A minibinder against a PX domain-containing protein

A tryptophan sits beside a phenylalanine in a loop of the target, a PX domain-containing protein from Clupeocephala, and the pair offers broad aromatic faces to a 68-residue helical minibinder. Every structure and binding effect described here is a computational prediction, not a measurement.

The target sequence, possibly one domain of the protein, is: MQEFTGVWVRDPRIQKEDFWHAYMDYEICIHTNSLAFTKKSSCVRRRYSEFVWLRKKLQENAMLITHLPRLPPKNPFFSLNNAREIGARMEGLRKFLEEVVHSPVLLSDSCLHLFLQSQLSVKKIEACAEGRSRYTVSEAIHSFASGNKRFESQSEESMEEEDDMHCESE

The starting binder is: MSEKERLIAKVVRALEESKGNMSIPEFKKLLEEVGKETRDEKVAEAVAEEGKKIYLALLREVMRRAAQ

Backbone model:
Amino acid sequence: MQEFTGVWVRDPRIQKEDFWHAYMDYEICIHTNSLAFTKKSSCVRRRYSEFVWLRKKLQENAMLITHLPRLPPKNPFFSLNNAREIGARMEGLRKFLEEVVHSPVLLSDSCLHLFLQSQLSVKKIEACAEGRSRYTVSEAIHSFASGNKRFESQSEESMEEEDDMHCESE
Amino acid sequence: MSEKERLIAKVVRALEESKGNMSIPEFKKLLEEVGKETRDEKVAEAVAEEGKKIYLALLREVMRRAAQ
């Protein structure tokens, strides 16, 4: 039986209606037969700064790895250019994740699984992975649909950066 | 044509002339310069809000194309 894990990065969207704090996120989908994953299929939304955080956490947790895959370039000045630039970023994010999920060392990282299959903010991912939350990694990934408020009640605005649609302050 | 409508038209023209090369910081500068063409703060604010809606609508269309 051949093990497989498929990764997709798709459906870019602009979030938040306040123009100066709007950001872009992407739908990250996993489809797999691997027992390493809690769910066989999942979709969550993540923004570029969360990928930067993830790469940093993977590097910290697996200090012996010298060839961690790279992220596509940080582009702080998204413009009305054609879809090609957005598509190139999405393909770069997909390639990053594909390399990560096919690395046995990185695949053991709880932050990776929470990033891919939970709706937790990066701060809540850290807390859960370090045993500082009321719920386990498995519980966070199996959270009820959008109605499970106990996993989503904490602050969501601490991750603002200039890496997406950020504008200069007034 | 009202002053507000005239200033919004300037924003739209600038977006069209940029041919999709106007970044968020450049757009902010555009709104600031257009806003200086009126002494009525309510007009300047209305122009900026409408300009932001237009910019976001254009960007969302680019994202739809990128998802295909």

Initially, the binder's second and third helices flank target Phe19 and Trp20. The third runs on past the target's Leu80 loop to its strand residues Ile14 and Met24. Each step mutates the parent sequence, meaning the best binder so far, and is judged against it.

Step 1 is p.Asn21Asp + p.Pro25Lys + p.Leu59Met. Binder Asn21 grazes target Ser79 and Asn81, Pro25 grazes target Glu168, and Leu59 rests on target Ile14, Leu80 and Met165. The change is predicted to hurt binding. No reliable pose emerges, so contacts cannot tell us which mutation is responsible.

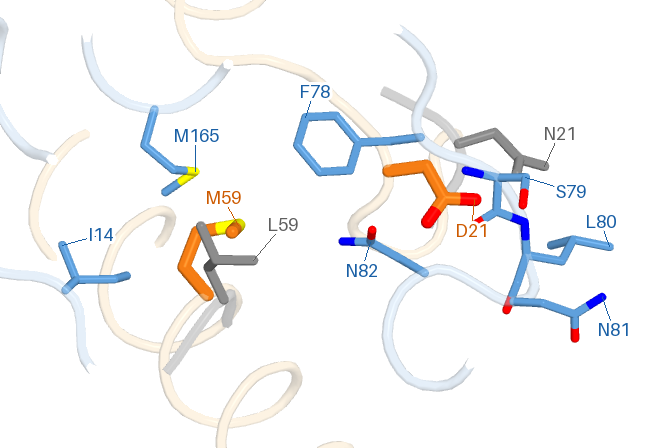
Binder p.Leu59Met and p.Asn21Asp near target Ile14, Leu80 and Asn81, with old side chains gray, new ones orange and target residues blue. These views use one predicted model apiece and draw its polar contacts as dashes; a bond that most other predictions lack is treated as absent in the text.

Step 2 is p.Met22Glu + p.Lys28Asn. Binder Met22 brushes target Ser79 and Leu80, while Lys28 lies against target Trp20. Predicted affinity worsens, and again the binder cannot be placed with confidence. Lysine's long hydrocarbon stem can cover an aromatic ring, which asparagine may be too short to do, but the new glutamate could equally be the cause.

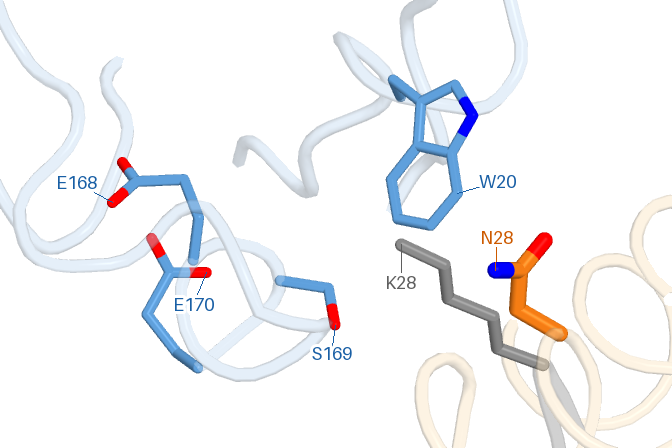
Binder p.Lys28Asn beside target Trp20.

Step 3 is p.Leu58Gln + p.Val62Ala, in the third helix. Binder Leu58 touches target Leu80, and Val62 touches target Asn82 and Ala83. This variant is predicted to bind far more tightly and becomes the parent sequence. The pose shifts: Gln58 hydrogen-bonds to target Asn81, and Ala62 fits against target Asn81, Asn82 and Ala83. Binder Asn21 gains a hydrogen bond to target Asn82 and Tyr55 meets target Asn81, while Gly20 loses its backbone bond to target Leu80. An amide partner and a smaller neighbor plausibly suit this asparagine-rich loop, though their contributions cannot be separated.

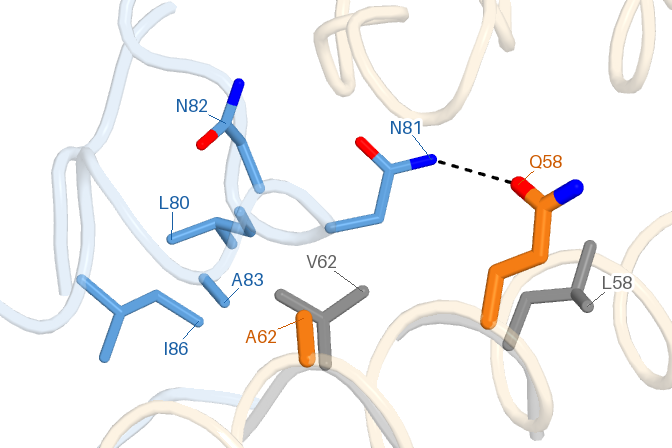
Binder p.Leu58Gln and p.Val62Ala near target Leu80, Asn81, Asn82 and Ala83.

Step 4 is p.Leu59Val alone. Binder Leu59 now contacts target Ile14, Leu80 and Asn81. The valine form is computed to perform better than the parent sequence and is carried forward. Val59 keeps those partners and adds target Met165. In the binder's loop, Gly20 trades a backbone hydrogen bond to target Ser79 for one to Asn82, the Met22 backbone bonds to target Asn81, and Ser23 meets target Phe77. The shorter side chain probably lets the two loops settle together.

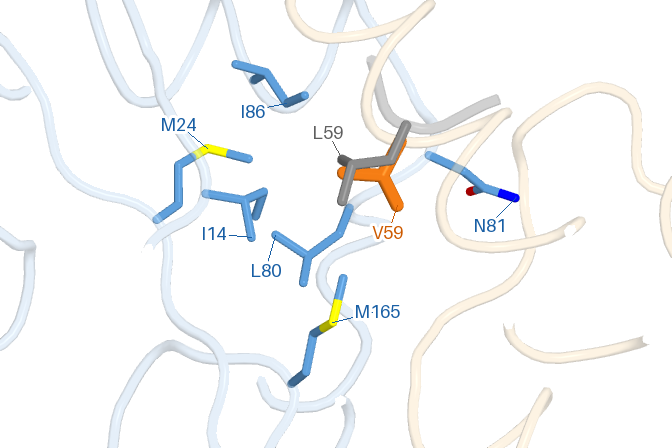
Binder p.Leu59Val among target Ile14, Leu80, Asn81 and Met165.

Step 5 is p.Gln58Glu + p.Met63Asp. Binder Gln58 bonds to target Asn81, and Met63 covers target Pro12, Arg13, Ile14 and Met24. This variant's predicted binding is far weaker than that of the parent sequence, with no dependable pose. Glutamate lacks glutamine's hydrogen-bond donor, and aspartate brings charge to a largely nonpolar patch. Either could be costly.

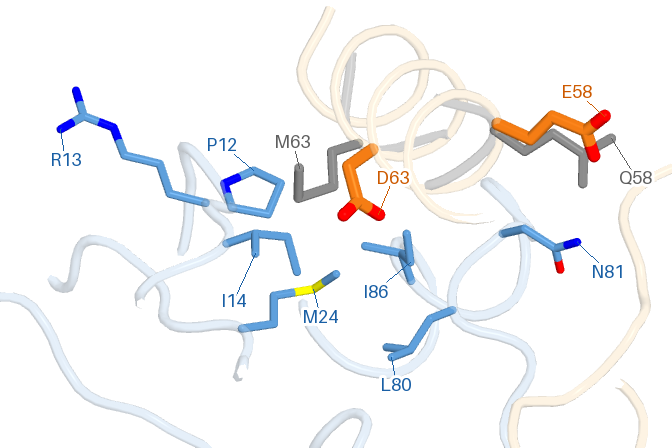
Binder p.Met63Asp and p.Gln58Glu, laid onto the parent's pose, near target Pro12, Ile14, Met24 and Asn81.

Step 6 is p.Ser23Met + p.Phe27Tyr. Binder Ser23 sits on target Phe77, and Phe27 on target Phe19. With both mutations, the binder appears in the model to bind much less tightly. Tyr27 still meets Phe19, but Met23 only skims target Pro76, Phe78 and Ser79, and the binder's Met22 backbone loses its bond to target Asn81. The longer side chain may unseat the loop, although tyrosine's added hydroxyl cannot be ruled out.

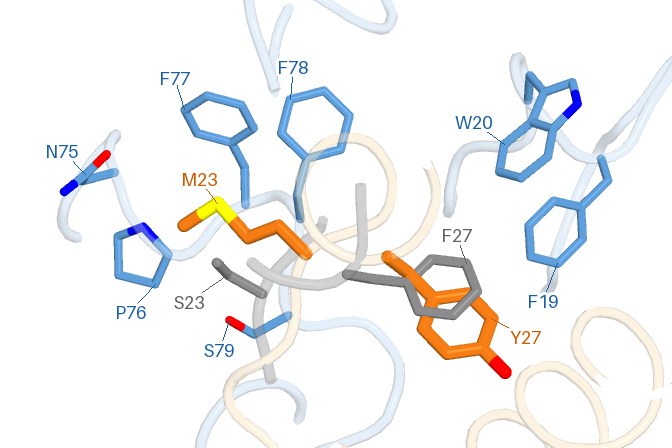
Binder p.Ser23Met and p.Phe27Tyr near target Phe19, Phe77 and Ser79.

Step 7 is p.Phe27Gln + p.Lys52Arg + p.Val59Pro. Binder Phe27 touches target Phe19, Lys52 touches target Phe19 and Trp20, and Val59 lies on target Ile14, Leu80, Asn81 and Met165. The change is predicted to hurt binding badly, leaving no credible pose. Proline is a natural suspect because it interrupts a helix's backbone hydrogen bonding, but glutamine also removes nonpolar surface.

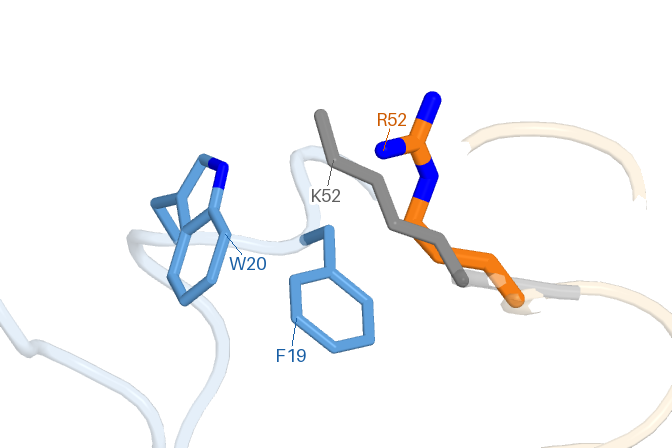
Binder p.Lys52Arg, laid onto the parent's pose, beside target Phe19 and Trp20.

Step 8 is p.Ile24Leu + p.Ala67Ser. Binder Ile24 contacts target Phe19, Leu80, Met165 and Cys167, whereas Ala67 hardly reaches target Pro12. Predicted affinity improves, and both mutations enter the parent sequence. Leu24 lies against target Phe19 and Trp20, while Ser67 remains marginal. Leucine's branching, farther from the backbone, may fit the aromatic pair better, though this step does not isolate it.

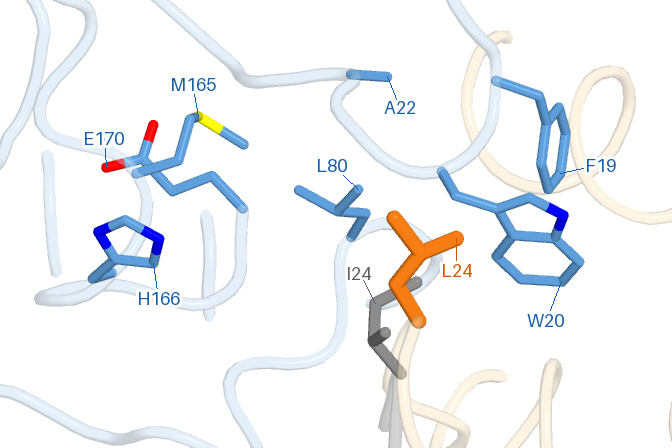
Binder p.Ile24Leu near target Phe19, Trp20, Leu80 and Met165.

Step 9 is p.Leu24Glu alone, replacing that leucine on target Phe19 and Trp20. This variant is predicted to bind far more loosely. Glu24 keeps Trp20 and hydrogen-bonds to target His166, but loses Phe19, and binder Glu26 leaves target Phe77. The new bond apparently cannot repay the cost of putting a carboxylate on a hydrophobic surface.

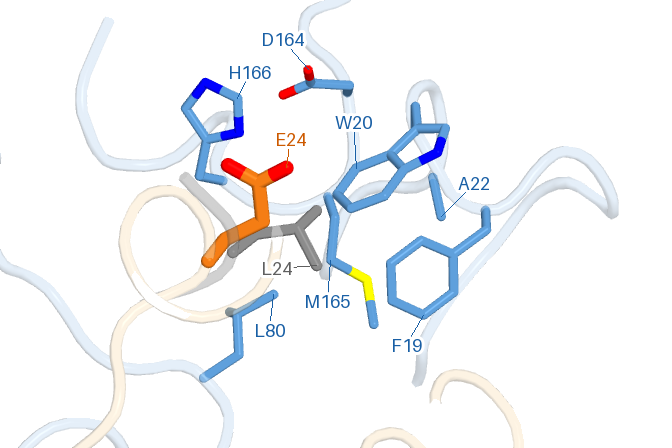
Binder p.Leu24Glu near target Phe19, Trp20 and His166.

Step 10 is p.Asn21Thr + p.Leu24Met + p.Ser67Ile. Binder Asn21 bonds to target Asn82, Leu24 covers the aromatic pair, and Ser67 grazes target Pro12. This form is computed to perform worse than the parent sequence. Binder Met24 keeps both rings, Ile67 rests on Pro12, and Ala66 gains target Ala83, but Thr21 makes a backbone hydrogen bond to target Ser79 instead of bonding to Asn82. That exchange, or methionine's flexibility, may outweigh the added packing.

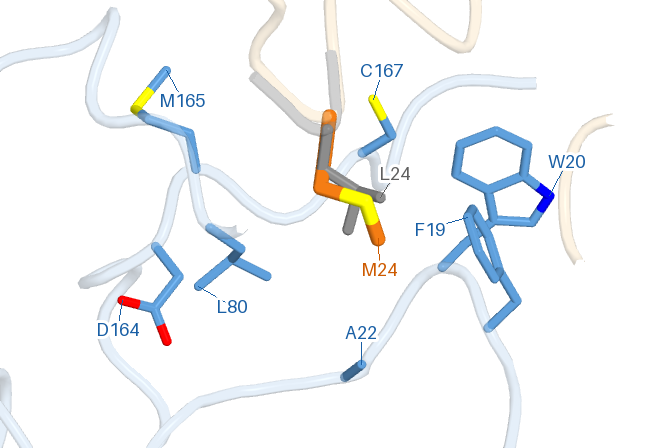
Binder p.Leu24Met near target Phe19, Trp20, Ala22 and Leu80.

Step 11 is p.Lys52Ile + p.Tyr55Thr + p.Val59Phe. Binder Lys52 lies on the aromatic pair, Tyr55 on target Asn81, and Val59 on target Ile14, Leu80 and Asn81. Predicted binding is weaker than that of the parent sequence. Ile52 keeps both rings, Thr55 meets target Phe19 and Phe78, and Phe59 adds target Phe77 and Phe78. However, the binder's loop repacks, losing the backbone bonds to target Asn81 and Asn82 while gaining one to Ser79. The new packing seems to displace a more favorable loop arrangement.

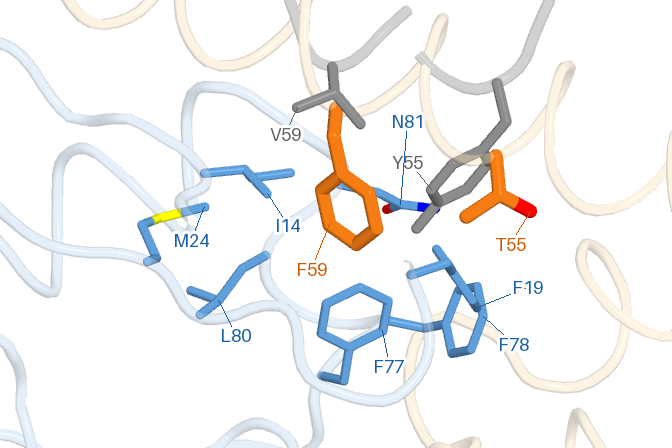
Binder p.Val59Phe and p.Tyr55Thr near target Ile14, Phe19, Phe78 and Asn81.

Step 12 is p.Leu56Phe + p.Gln58Leu. Binder Leu56 touches target Phe19, and Gln58 bonds to target Asn81. With these mutations, the modelled binder appears to bind much less tightly. Phe56 adds target Ile14 and Lys16, but Leu58 barely reaches Asn81, which also loses its bond to the binder's Met22 backbone. Leucine's side chain cannot hydrogen-bond, so lost polar pairing is a likely cause, though the larger ring may contribute.

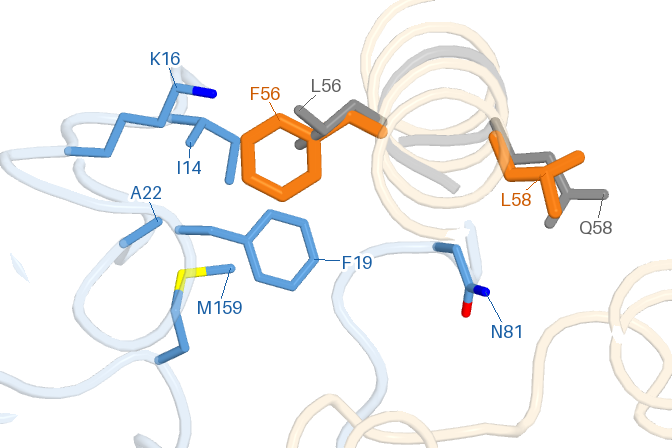
Binder p.Leu56Phe and p.Gln58Leu near target Ile14, Lys16, Phe19 and Asn81.

Step 13 is p.Glu26Val alone, where binder Glu26 leans on target Phe77. The change is predicted to be about neutral for binding, and the parent sequence keeps glutamate. Val26 touches the same ring, suggesting that this contact does not depend on charge.

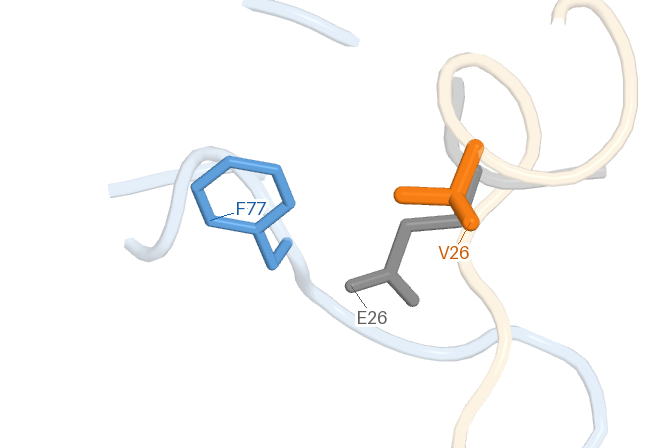
Binder p.Glu26Val beside target Phe77.

Step 14 is p.Pro25Val + p.Tyr55Trp + p.Met63Asn. Binder Pro25 skims target Pro76 and Ser169, Tyr55 rests on target Asn81, and Met63 covers target Pro12, Arg13, Ile14 and Met24. Predicted affinity worsens sharply. Val25 only grazes target His166, and Trp55 turns to target Ile14, Phe19 and Leu80. Asn63 hydrogen-bonds to the Pro12 backbone but abandons the strand residues, and binder Met22 again loses its bond to target Asn81. Both lost nonpolar cover and a disturbed loop could be responsible.

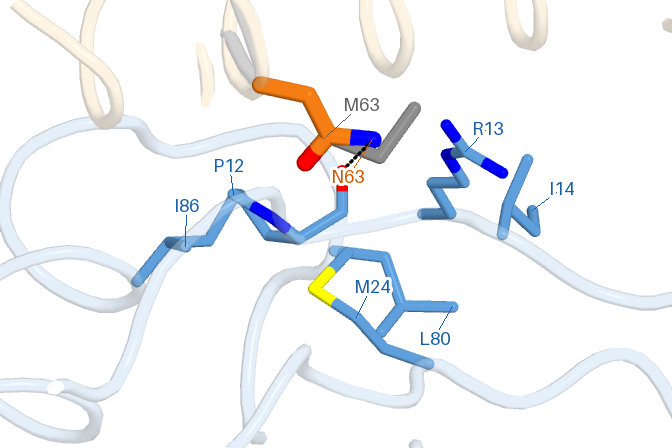
Binder p.Met63Asn near target Pro12, Arg13, Ile14 and Met24.

Step 15 is p.Phe27Leu + p.Lys28Arg + p.Met63Ile. Binder Phe27 now touches both target Phe19 and Trp20, Lys28 touches Trp20, and Met63 covers the same strand patch. This variant is predicted to bind more tightly and becomes the parent sequence. Leu27 and Arg28 keep their predecessors' partners, and Ile63 keeps all but Ile14. Binder Leu24, Leu56 and Ala66 gain target Ala22, Lys16 and Ala83, respectively. A snugger overall fit seems likely, with no single mutation earning the credit.

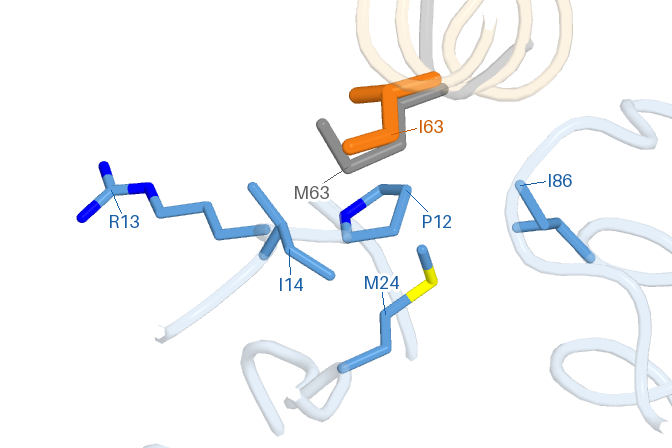
Binder p.Met63Ile near target Pro12, Arg13, Ile14 and Met24.

Step 16 is p.Lys52Arg + p.Val59Phe + p.Ile63Met. Binder Lys52 lies on the aromatic pair, Val59 on target Ile14, Leu80 and Asn81, and Ile63 on target Pro12, Arg13 and Met24. This form is computed to perform far worse than the parent sequence. Arg52 keeps both rings, Phe59 trades Asn81 for target Met24, and Met63 trades that methionine for Ile14. Binder Leu24, Glu26 and Leu56 lose target Ala22, Phe77 and Lys16, respectively. Bulk at binder position 59 may pry the surfaces apart, consistent with step 11, although phenylalanine is never tried alone.

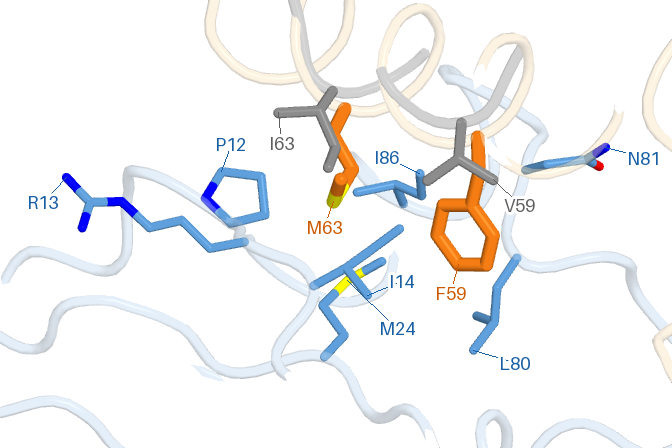
Binder p.Ile63Met and p.Val59Phe near target Ile14, Met24, Leu80 and Asn81.

The best design overall comes from step 15. It has a confidently modelled interface and is predicted to bind far better than the starting binder.

Its sequence is: MSEKERLIAKVVRALEESKGNMSLPELRKLLEEVGKETRDEKVAEAVAEEGKKIYLAQVREAIRRASQ

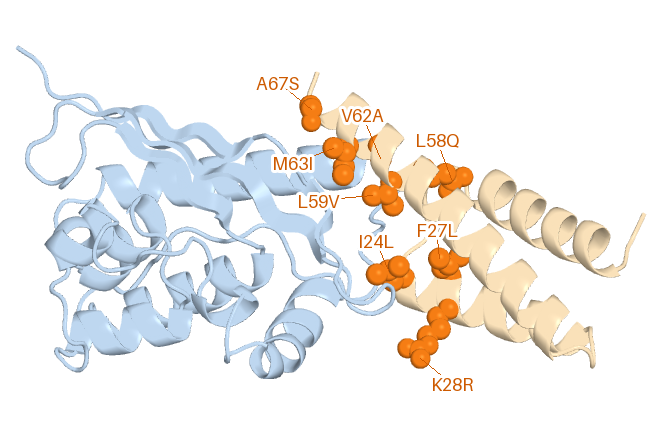
The final complex, with the target pale blue, the binder pale orange and side chains that differ from the start as orange spheres.

The predictions favor nonpolar cover for target Phe19 and Trp20, supplied by binder Leu24, Leu27, Leu31 and Leu56 together with the long side chains of Arg28 and Lys52. At target Asn81 and Asn82, they favor hydrogen bonds from binder Gln58, Asn21 and the neighboring loop backbone, with a small Ala62 alongside. Target Ile14 and Leu80 suit a compact valine at binder position 59, and target Pro12 and Met24 suit a hydrophobic residue such as isoleucine at 63. Binder position 26 accepts either glutamate or valine.

The clearest thing to avoid is an acidic side chain at binder position 24. With less certainty, because those mutations come in groups, the predictions also disfavor short polar residues at 63, bulk or proline at 59, and replacing Gln58. Added packing repeatedly fails to improve predicted binding when the hydrogen bonds to the target's asparagines are lost.